Designing a minibinder against small ribosomal subunit protein bS18

The site on bS18 mixes exposed hydrophobic side chains with lysines, arginines and stretches of loop backbone. The chemical problem is to cover the greasy parts without leaving the neighbouring polar groups cut off from both water and a bonding partner.

The target sequence: MSEDKKIHFDYKDADSLRPFISENGKILSTRYTRLNAKQQRQLTKAVKRARILGIIPFTDKHKIESNQ

The starting design, a helical minibinder of 80 residues: PQEERNARFRRMAFRIARAAGMSLDEFLDRAIEFLEERGYDVLEAPASMAAPIRREIVEFGIRLLREVRGDQAAEEIANQ

Predicted complex (target, then binder):
Amino acid sequence: MSEDKKIHFDYKDADSLRPFISENGKILSTRYTRLNAKQQRQLTKAVKRARILGIIPFTDKHKIESNQ
Amino acid sequence: PQEERNARFRRMAFRIARAAGMSLDEFLDRAIEFLEERGYDVLEAPASMAAPIRREIVEFGIRLLREVRGDQAAEEIANQ
């Protein structure tokens, strides 16, 4: 009866994805998301689609490296 | 300006998918698969890779249209 049993990630809706994404644009680990392996794969796919379409940003890896 | 580029790409991707007889979801999934087979890292790519990745998706879509609809349909999309 909980909210996690039938999650469908809608890549067209950034708010549906935002709780599962870090400030750097990376997908949070399963410990944080509490998703099973199938759901994590579905989330990953939705995130890839959303980034390509410009609904959510690509990752910000330069931030980590530029602080050398 | 970036939102305008994003909207244009979304319209192009939708147009390609429709011409190929598939949903946008199906087209994007196939395109991502193609990119990853070619070594692109869509999941971890930085923003600077957005344009190259999108160009590859359009190219992939045009090739797909040739297979499904023939050269005329592919050329109509390619000229946009």

Every structure and binding effect here is computed, and none is measured. Each trial edits the current lead, meaning the best binder so far, and its edits carry forward only where a new lead is declared. Edited residues belong to the binder, and the partners they touch to the target.

Trial 1. L28W, E44W and A45T change Leu28, which rests against target Tyr11, Arg49 and Leu53, and two loop residues whose backbones hydrogen-bond to target Thr59. Calculations indicate that the set disfavors complex formation. Trp28 adds a hydrogen bond to Tyr11 and Trp44 reaches Lys26, but both loop positions lose their bonds to Thr59, plausibly the greater cost.

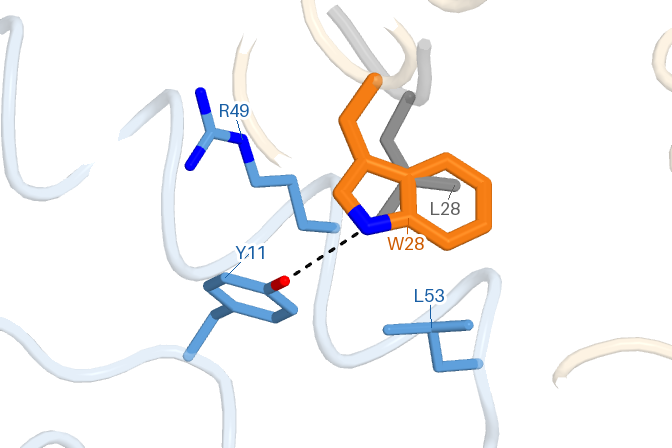
L28W beside target Tyr11, Arg49 and Leu53, with the old side chain gray, the new one orange and target residues blue. Throughout, dashed lines are the polar contacts of just the one model drawn; the text follows the consensus of the predictions, so the two can differ.

Trial 2. E44D and A47Y replace Glu44, bonded to Thr59, and Ala47, which grazes Phe58. The binder is predicted to perform like the current lead. Asp44 keeps the backbone bond, while Tyr47 lies against Pro57 and Phe58 and pairs its backbone with Thr59. The added contact brings no evident benefit.

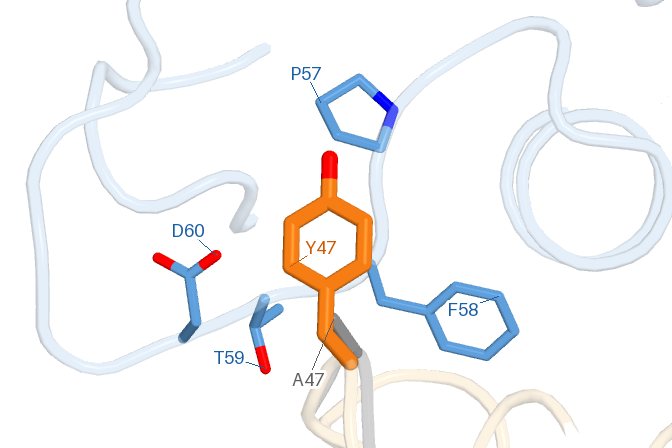
A47Y with target Pro57, Phe58, Thr59 and Asp60.

Trial 3. F9I, R10H and E36D alter Phe9 (against Ile52 and Leu53), Arg10 (bonded to the Leu53 backbone) and Glu36 (salt-bridged to Lys48). As modelled, this variant may well bind as tightly as the current lead. Ile9 and His10 touch only Leu53, and the shorter Asp36 loses its bridge. New backbone bonds from binder Val42 and Ala47 may compensate.

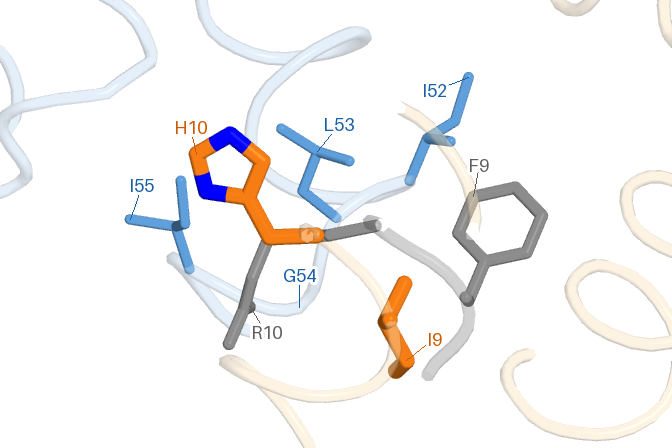
R10H and F9I with target Ile52, Leu53, Gly54 and Ile55.

Trial 4. E36Q and E44S replace the glutamates that engage Lys48 and Thr59. The binder bearing them matches the current lead in the calculations. Both contacts fade, while binder Val42 gains a backbone bond to Arg51, so neither glutamate looks essential.

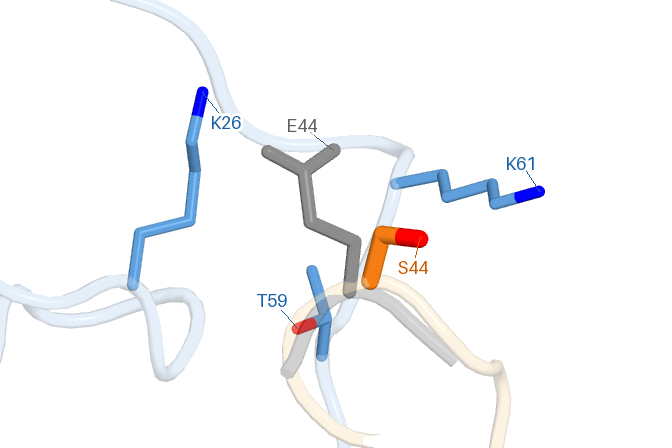
E44S with target Lys26, Thr59 and Lys61.

Trial 5. N6L and E33A change Asn6, which skims Leu53 and Gly54 from helix 1, and Glu33, which has no lasting contact. The pair is expected to raise affinity, and this design becomes the current lead. Leu6 settles on Gly54; elsewhere, binder Glu44 bridges to Lys26 and binder Ile53 meets Phe58. Leucine may usefully cover the backbone that glycine leaves exposed, though neither edit is tested alone.

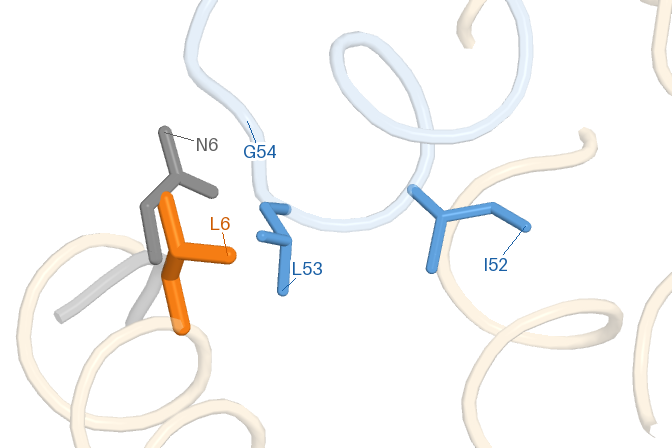
N6L with target Ile52, Leu53 and Gly54.

Trial 6. A45Q, S48N and I57V affect Ala45 (on Phe58 and Thr59), Ser48 (brushing Lys63) and Ile57 (on Ile52). If they are introduced, the predicted verdict for binding is no change. Asn48 makes no stable contact and Val57 only grazes Ile52. Gln45 keeps the Thr59 bonds, suggesting that this position accepts a longer side chain if the backbone stays put.

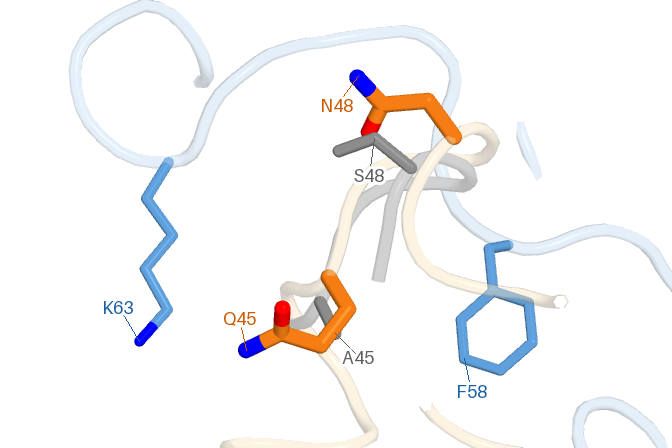
A45Q and S48N with target Phe58 and Lys63.

Trial 7. A19L and A50K enlarge Ala19, which has no target partner, and Ala50, which sits against Phe58. Calculations indicate that the pair is neutral toward complex formation. Leu19 stays uninvolved and Lys50 still meets Phe58, probably through the hydrocarbon part of its side chain.

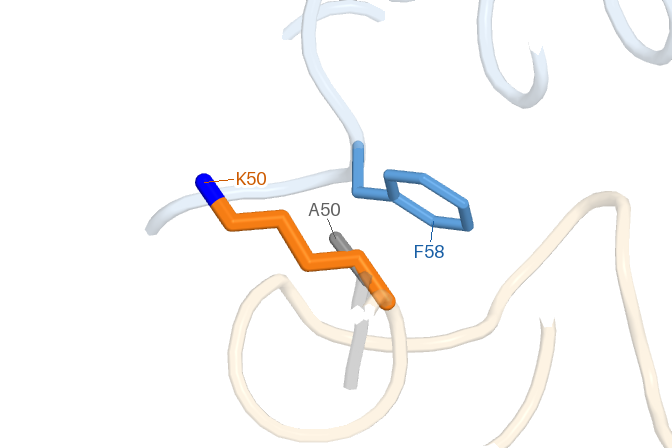
A50K with target Phe58.

Trial 8. L28Y and L43E replace Leu28, against Arg49 and Leu53, and Leu43, against Ile27, Thr44 and Lys48. The modelled binder performs like the current lead. Tyr28 shifts to Ile52 and Leu53, while Glu43 retains Ile27 and a backbone bond to Arg51. Much of the Leu43 packing therefore appears dispensable.

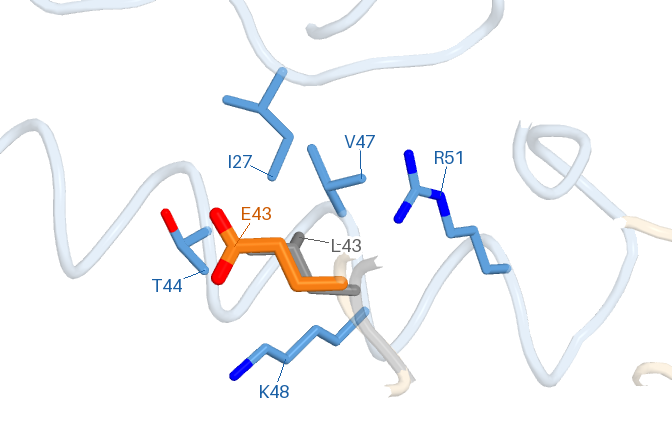
L43E with target Ile27, Thr44, Val47, Lys48 and Arg51.

Trial 9. I32Y and V42K change two residues lying against Lys48 and Ile52, with Ile32 also touching Arg49. By prediction, this variant may well bind less tightly than the current lead. Tyr32 hydrogen-bonds to Lys48 but leaves Arg49 and Ile52, and Lys42 disengages. Uncovering Ile52 and adding positive charge near a basic helix are both plausible causes.

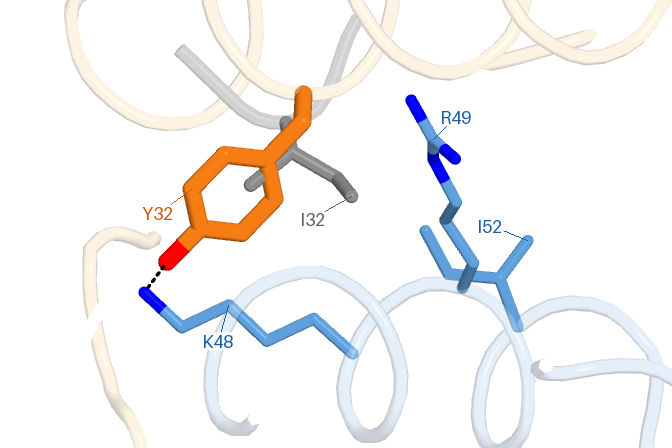
I32Y with target Lys48, Arg49 and Ile52.

Trial 10. D29E lengthens Asp29, which touches Lys45 and bridges to Arg49, while L43G removes the side chain against Ile27, Thr44 and Lys48. The edits are expected to leave affinity intact. Glu29 bridges to both Lys45 and Arg49, and Gly43 keeps just the backbone bond to Arg51. Either the new bridge offsets the lost packing, or that packing matters little.

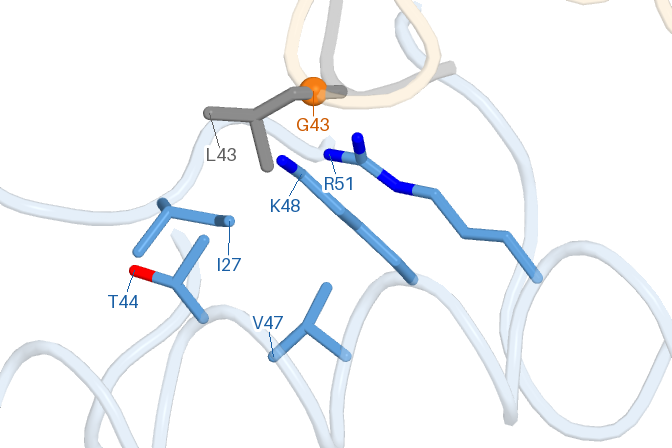
L43G with target Ile27, Thr44, Val47, Lys48 and Arg51.

Trial 11. L43G removes the same packing, now alongside I62A and E76A at positions without target partners. The computed verdict for binding is no change. Gly43 again holds Arg51 through its backbone, this time with no added bridge, which strengthens the inference that the leucine side chain contributes little.

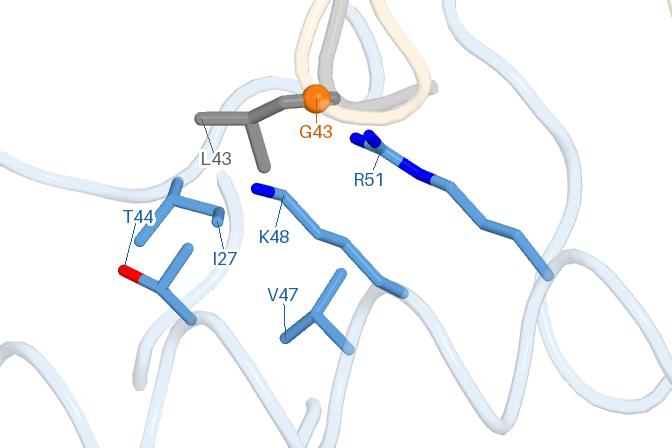
L43G beside target Ile27, Thr44, Val47, Lys48 and Arg51.

Trial 12. S48Q, A50F and R54F alter helix 3, where Ser48 brushes Lys63, Ala50 meets Phe58, and Arg54 hydrogen-bonds to the backbones of Arg51 and Ile52. Calculations indicate that the set disfavors complex formation. Phe50 stays on Phe58, but Gln48 and Phe54 find no stable partner. Phenylalanine cannot replace arginine's hydrogen bonds, a likely cause, although bulk at position 50 could contribute.

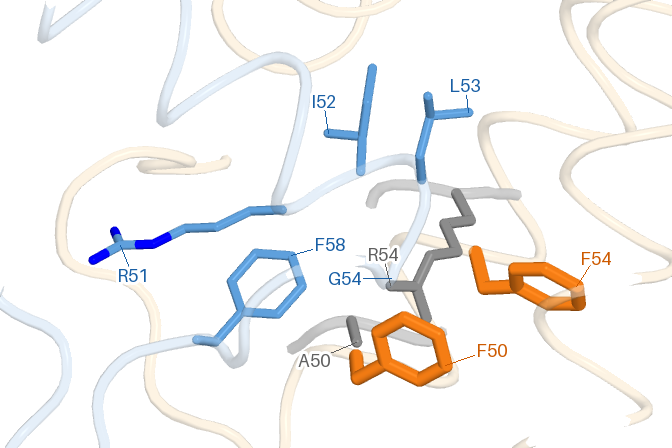
R54F and A50F with target Arg51, Ile52, Leu53, Gly54 and Phe58.

Trial 13. P1S and F14L change residues without target partners, and I57V trims Ile57, which rests on Ile52. The binder is predicted to outperform the current lead and takes its place. Val57 still meets Ile52, and binder Phe9 regains Leu53. The contacts do not really explain the gain, especially as I57V was part of a neutral set in trial 6.

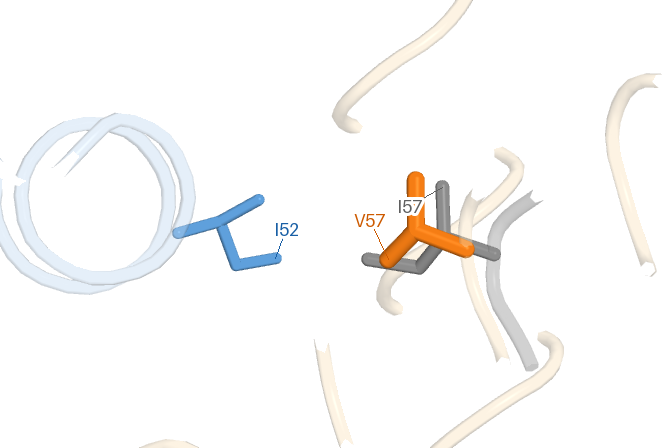
I57V with target Ile52.

Trial 14. A31S changes a helix 2 residue with no lasting contact, and L43A shortens the leucine against Ile27, Thr44 and Lys48. As modelled, this variant may well bind more tightly, and it becomes the current lead. Ser31 stays uninvolved, Ala43 keeps only its backbone bond to Arg51, and binder Leu28 gains Ile52. The binder may seat a little differently, but the cause is unclear.

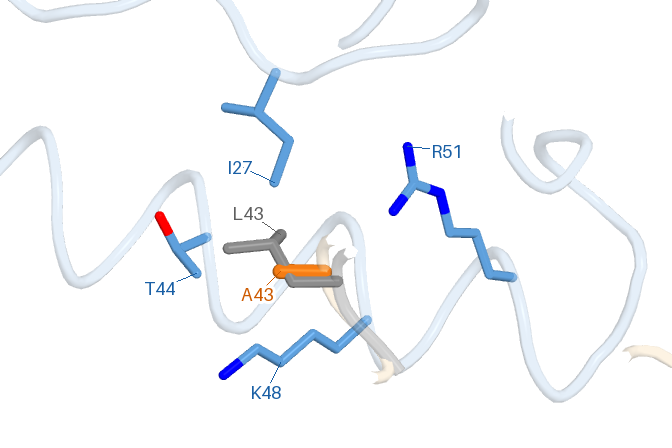
L43A with target Ile27, Thr44, Lys48 and Arg51.

Trial 15. A43G and P46R alter Ala43, bonded to Arg51, and Pro46, which skims Phe58, Thr59 and Lys61. The binder bearing them is computed to perform like the current lead. Gly43 preserves the backbone bond. Arg46 lies against Lys61, where repulsion between like charges may cancel the added contact.

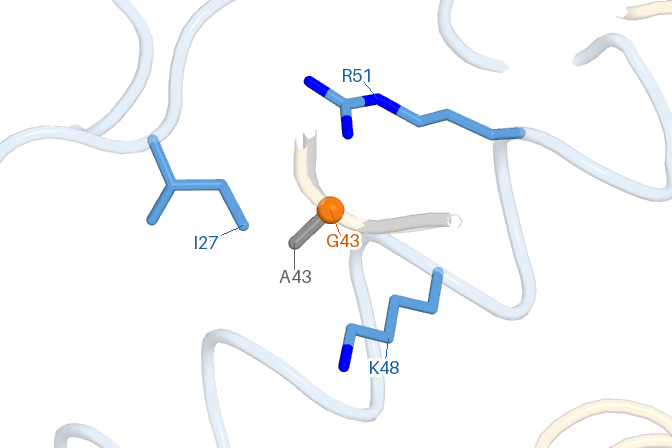
A43G with target Ile27, Lys48 and Arg51.

Trial 16. L6D and R54Q replace Leu6, on Gly54, and Arg54, bonded to the Arg51 and Ile52 backbones. The pair is expected to lower affinity. Asp6 hardly reaches the target, and Gln54 holds Ile52 but not Arg51. Either the lost nonpolar cover or the lost hydrogen bond could be responsible.

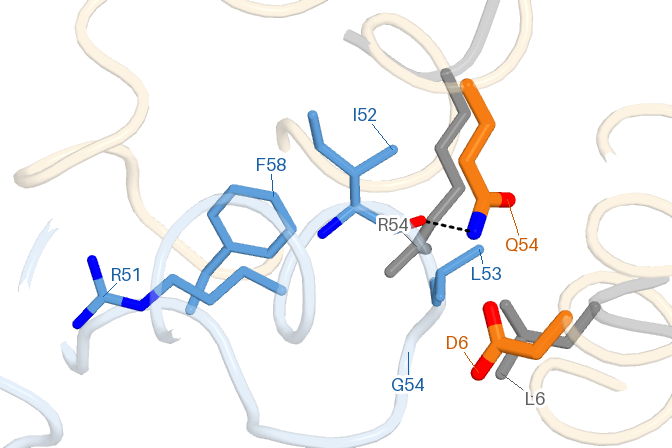
R54Q and L6D with target Arg51, Ile52, Leu53, Gly54 and Phe58.

Trial 17. F9H, D25V and A47E change Phe9 (on Ile52 and Leu53), Asp25 (hydrogen-bonded to Tyr11 and bridged to Arg49) and Ala47 (backbone-paired with Thr59). The predicted verdict for binding is improvement, making this the current lead. Val25 keeps only packing against Tyr11, His9 bonds to the Ile52 backbone, and Glu47 adds a bond to the Phe58 backbone. Satisfying those backbone groups may outweigh the lost bridge, though no single edit can be credited.

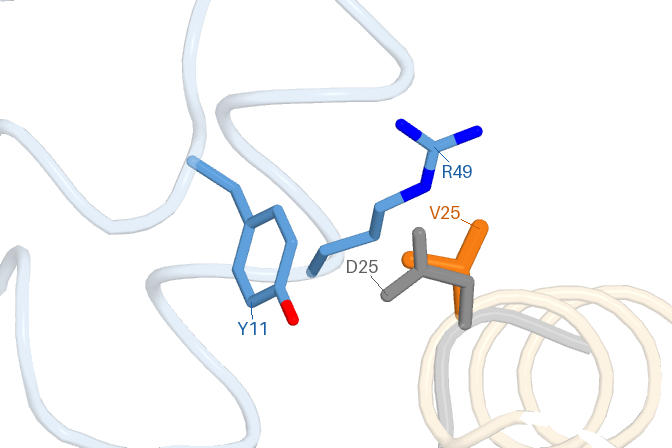
D25V with target Tyr11 and Arg49.

Trial 18. H9F, L14Y and R54Q replace His9 (bonded to the Ile52 backbone), Leu14 (no partner) and Arg54 (bonded to the Arg51 and Ile52 backbones). Calculations indicate that the set disfavors complex formation. Phe9 trades the hydrogen bond for packing against Ile52 and Leu53, Tyr14 stays uninvolved, and Gln54 again loses Arg51. This fits a preference for bonds to the target backbone here.

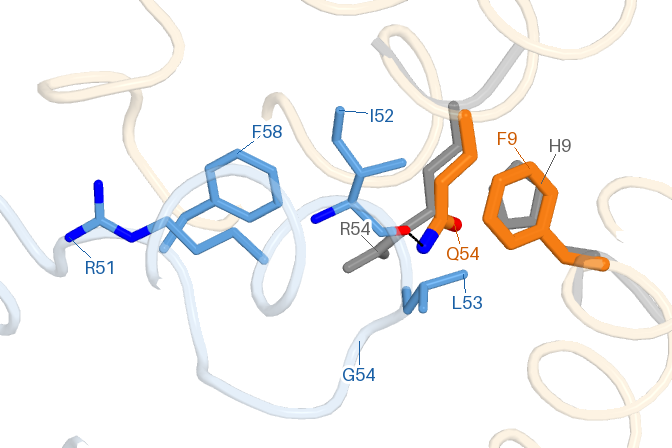
R54Q and H9F with target Arg51, Ile52, Leu53, Gly54 and Phe58.

The best design overall comes from trial 17 and carries P1S, N6L, F9H, F14L, D25V, A31S, E33A, L43A, A47E and I57V. It is predicted to be far better than the starting design, and its interface is modelled with confidence.

Its sequence: SQEERLARHRRMALRIARAAGMSLVEFLDRSIAFLEERGYDVAEAPESMAAPIRREVVEFGIRLLREVRGDQAAEEIANQ

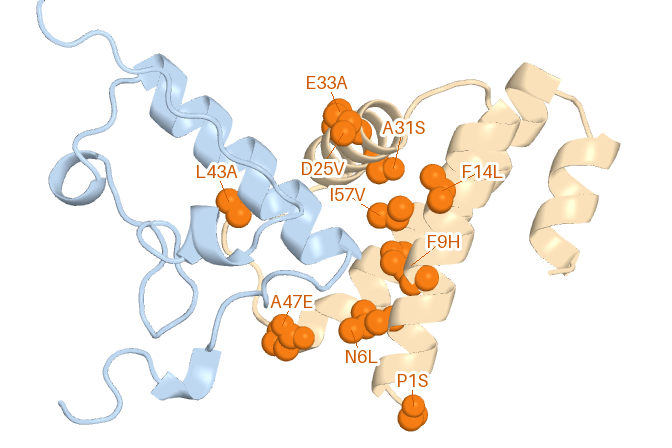
The final complex, with the target pale blue, the binder pale orange and side chains that differ from the start as orange spheres.

So what does bS18 want? The predictions favor a binder that covers target Ile52, Leu53 and Gly54 with nonpolar side chains, here Leu6, Leu28, Ile32 and Val57, while offering hydrogen bonds to the target backbone from Arg51 to Gly54, here through His9, Arg10 and Arg54. They also favor a binder backbone that engages target Arg51 at positions 42 and 43 and Thr59 at positions 44, 45 and 47, with binder Ala45, Ala50 and Ile53 against Phe58. A small residue suffices at position 43, and valine at 25 serves against target Tyr11. Binder Asp29 and Glu36 complement target Arg49 and Lys48, although the Glu36 bridge appears expendable.

The predictions argue against replacing binder Arg54, disturbing the loop's pairing with target Thr59, or putting charged or bulky polar residues at binder positions 6, 32 and 42. Each of those warnings comes from edits made in combination, so the blame on any one position remains an inference.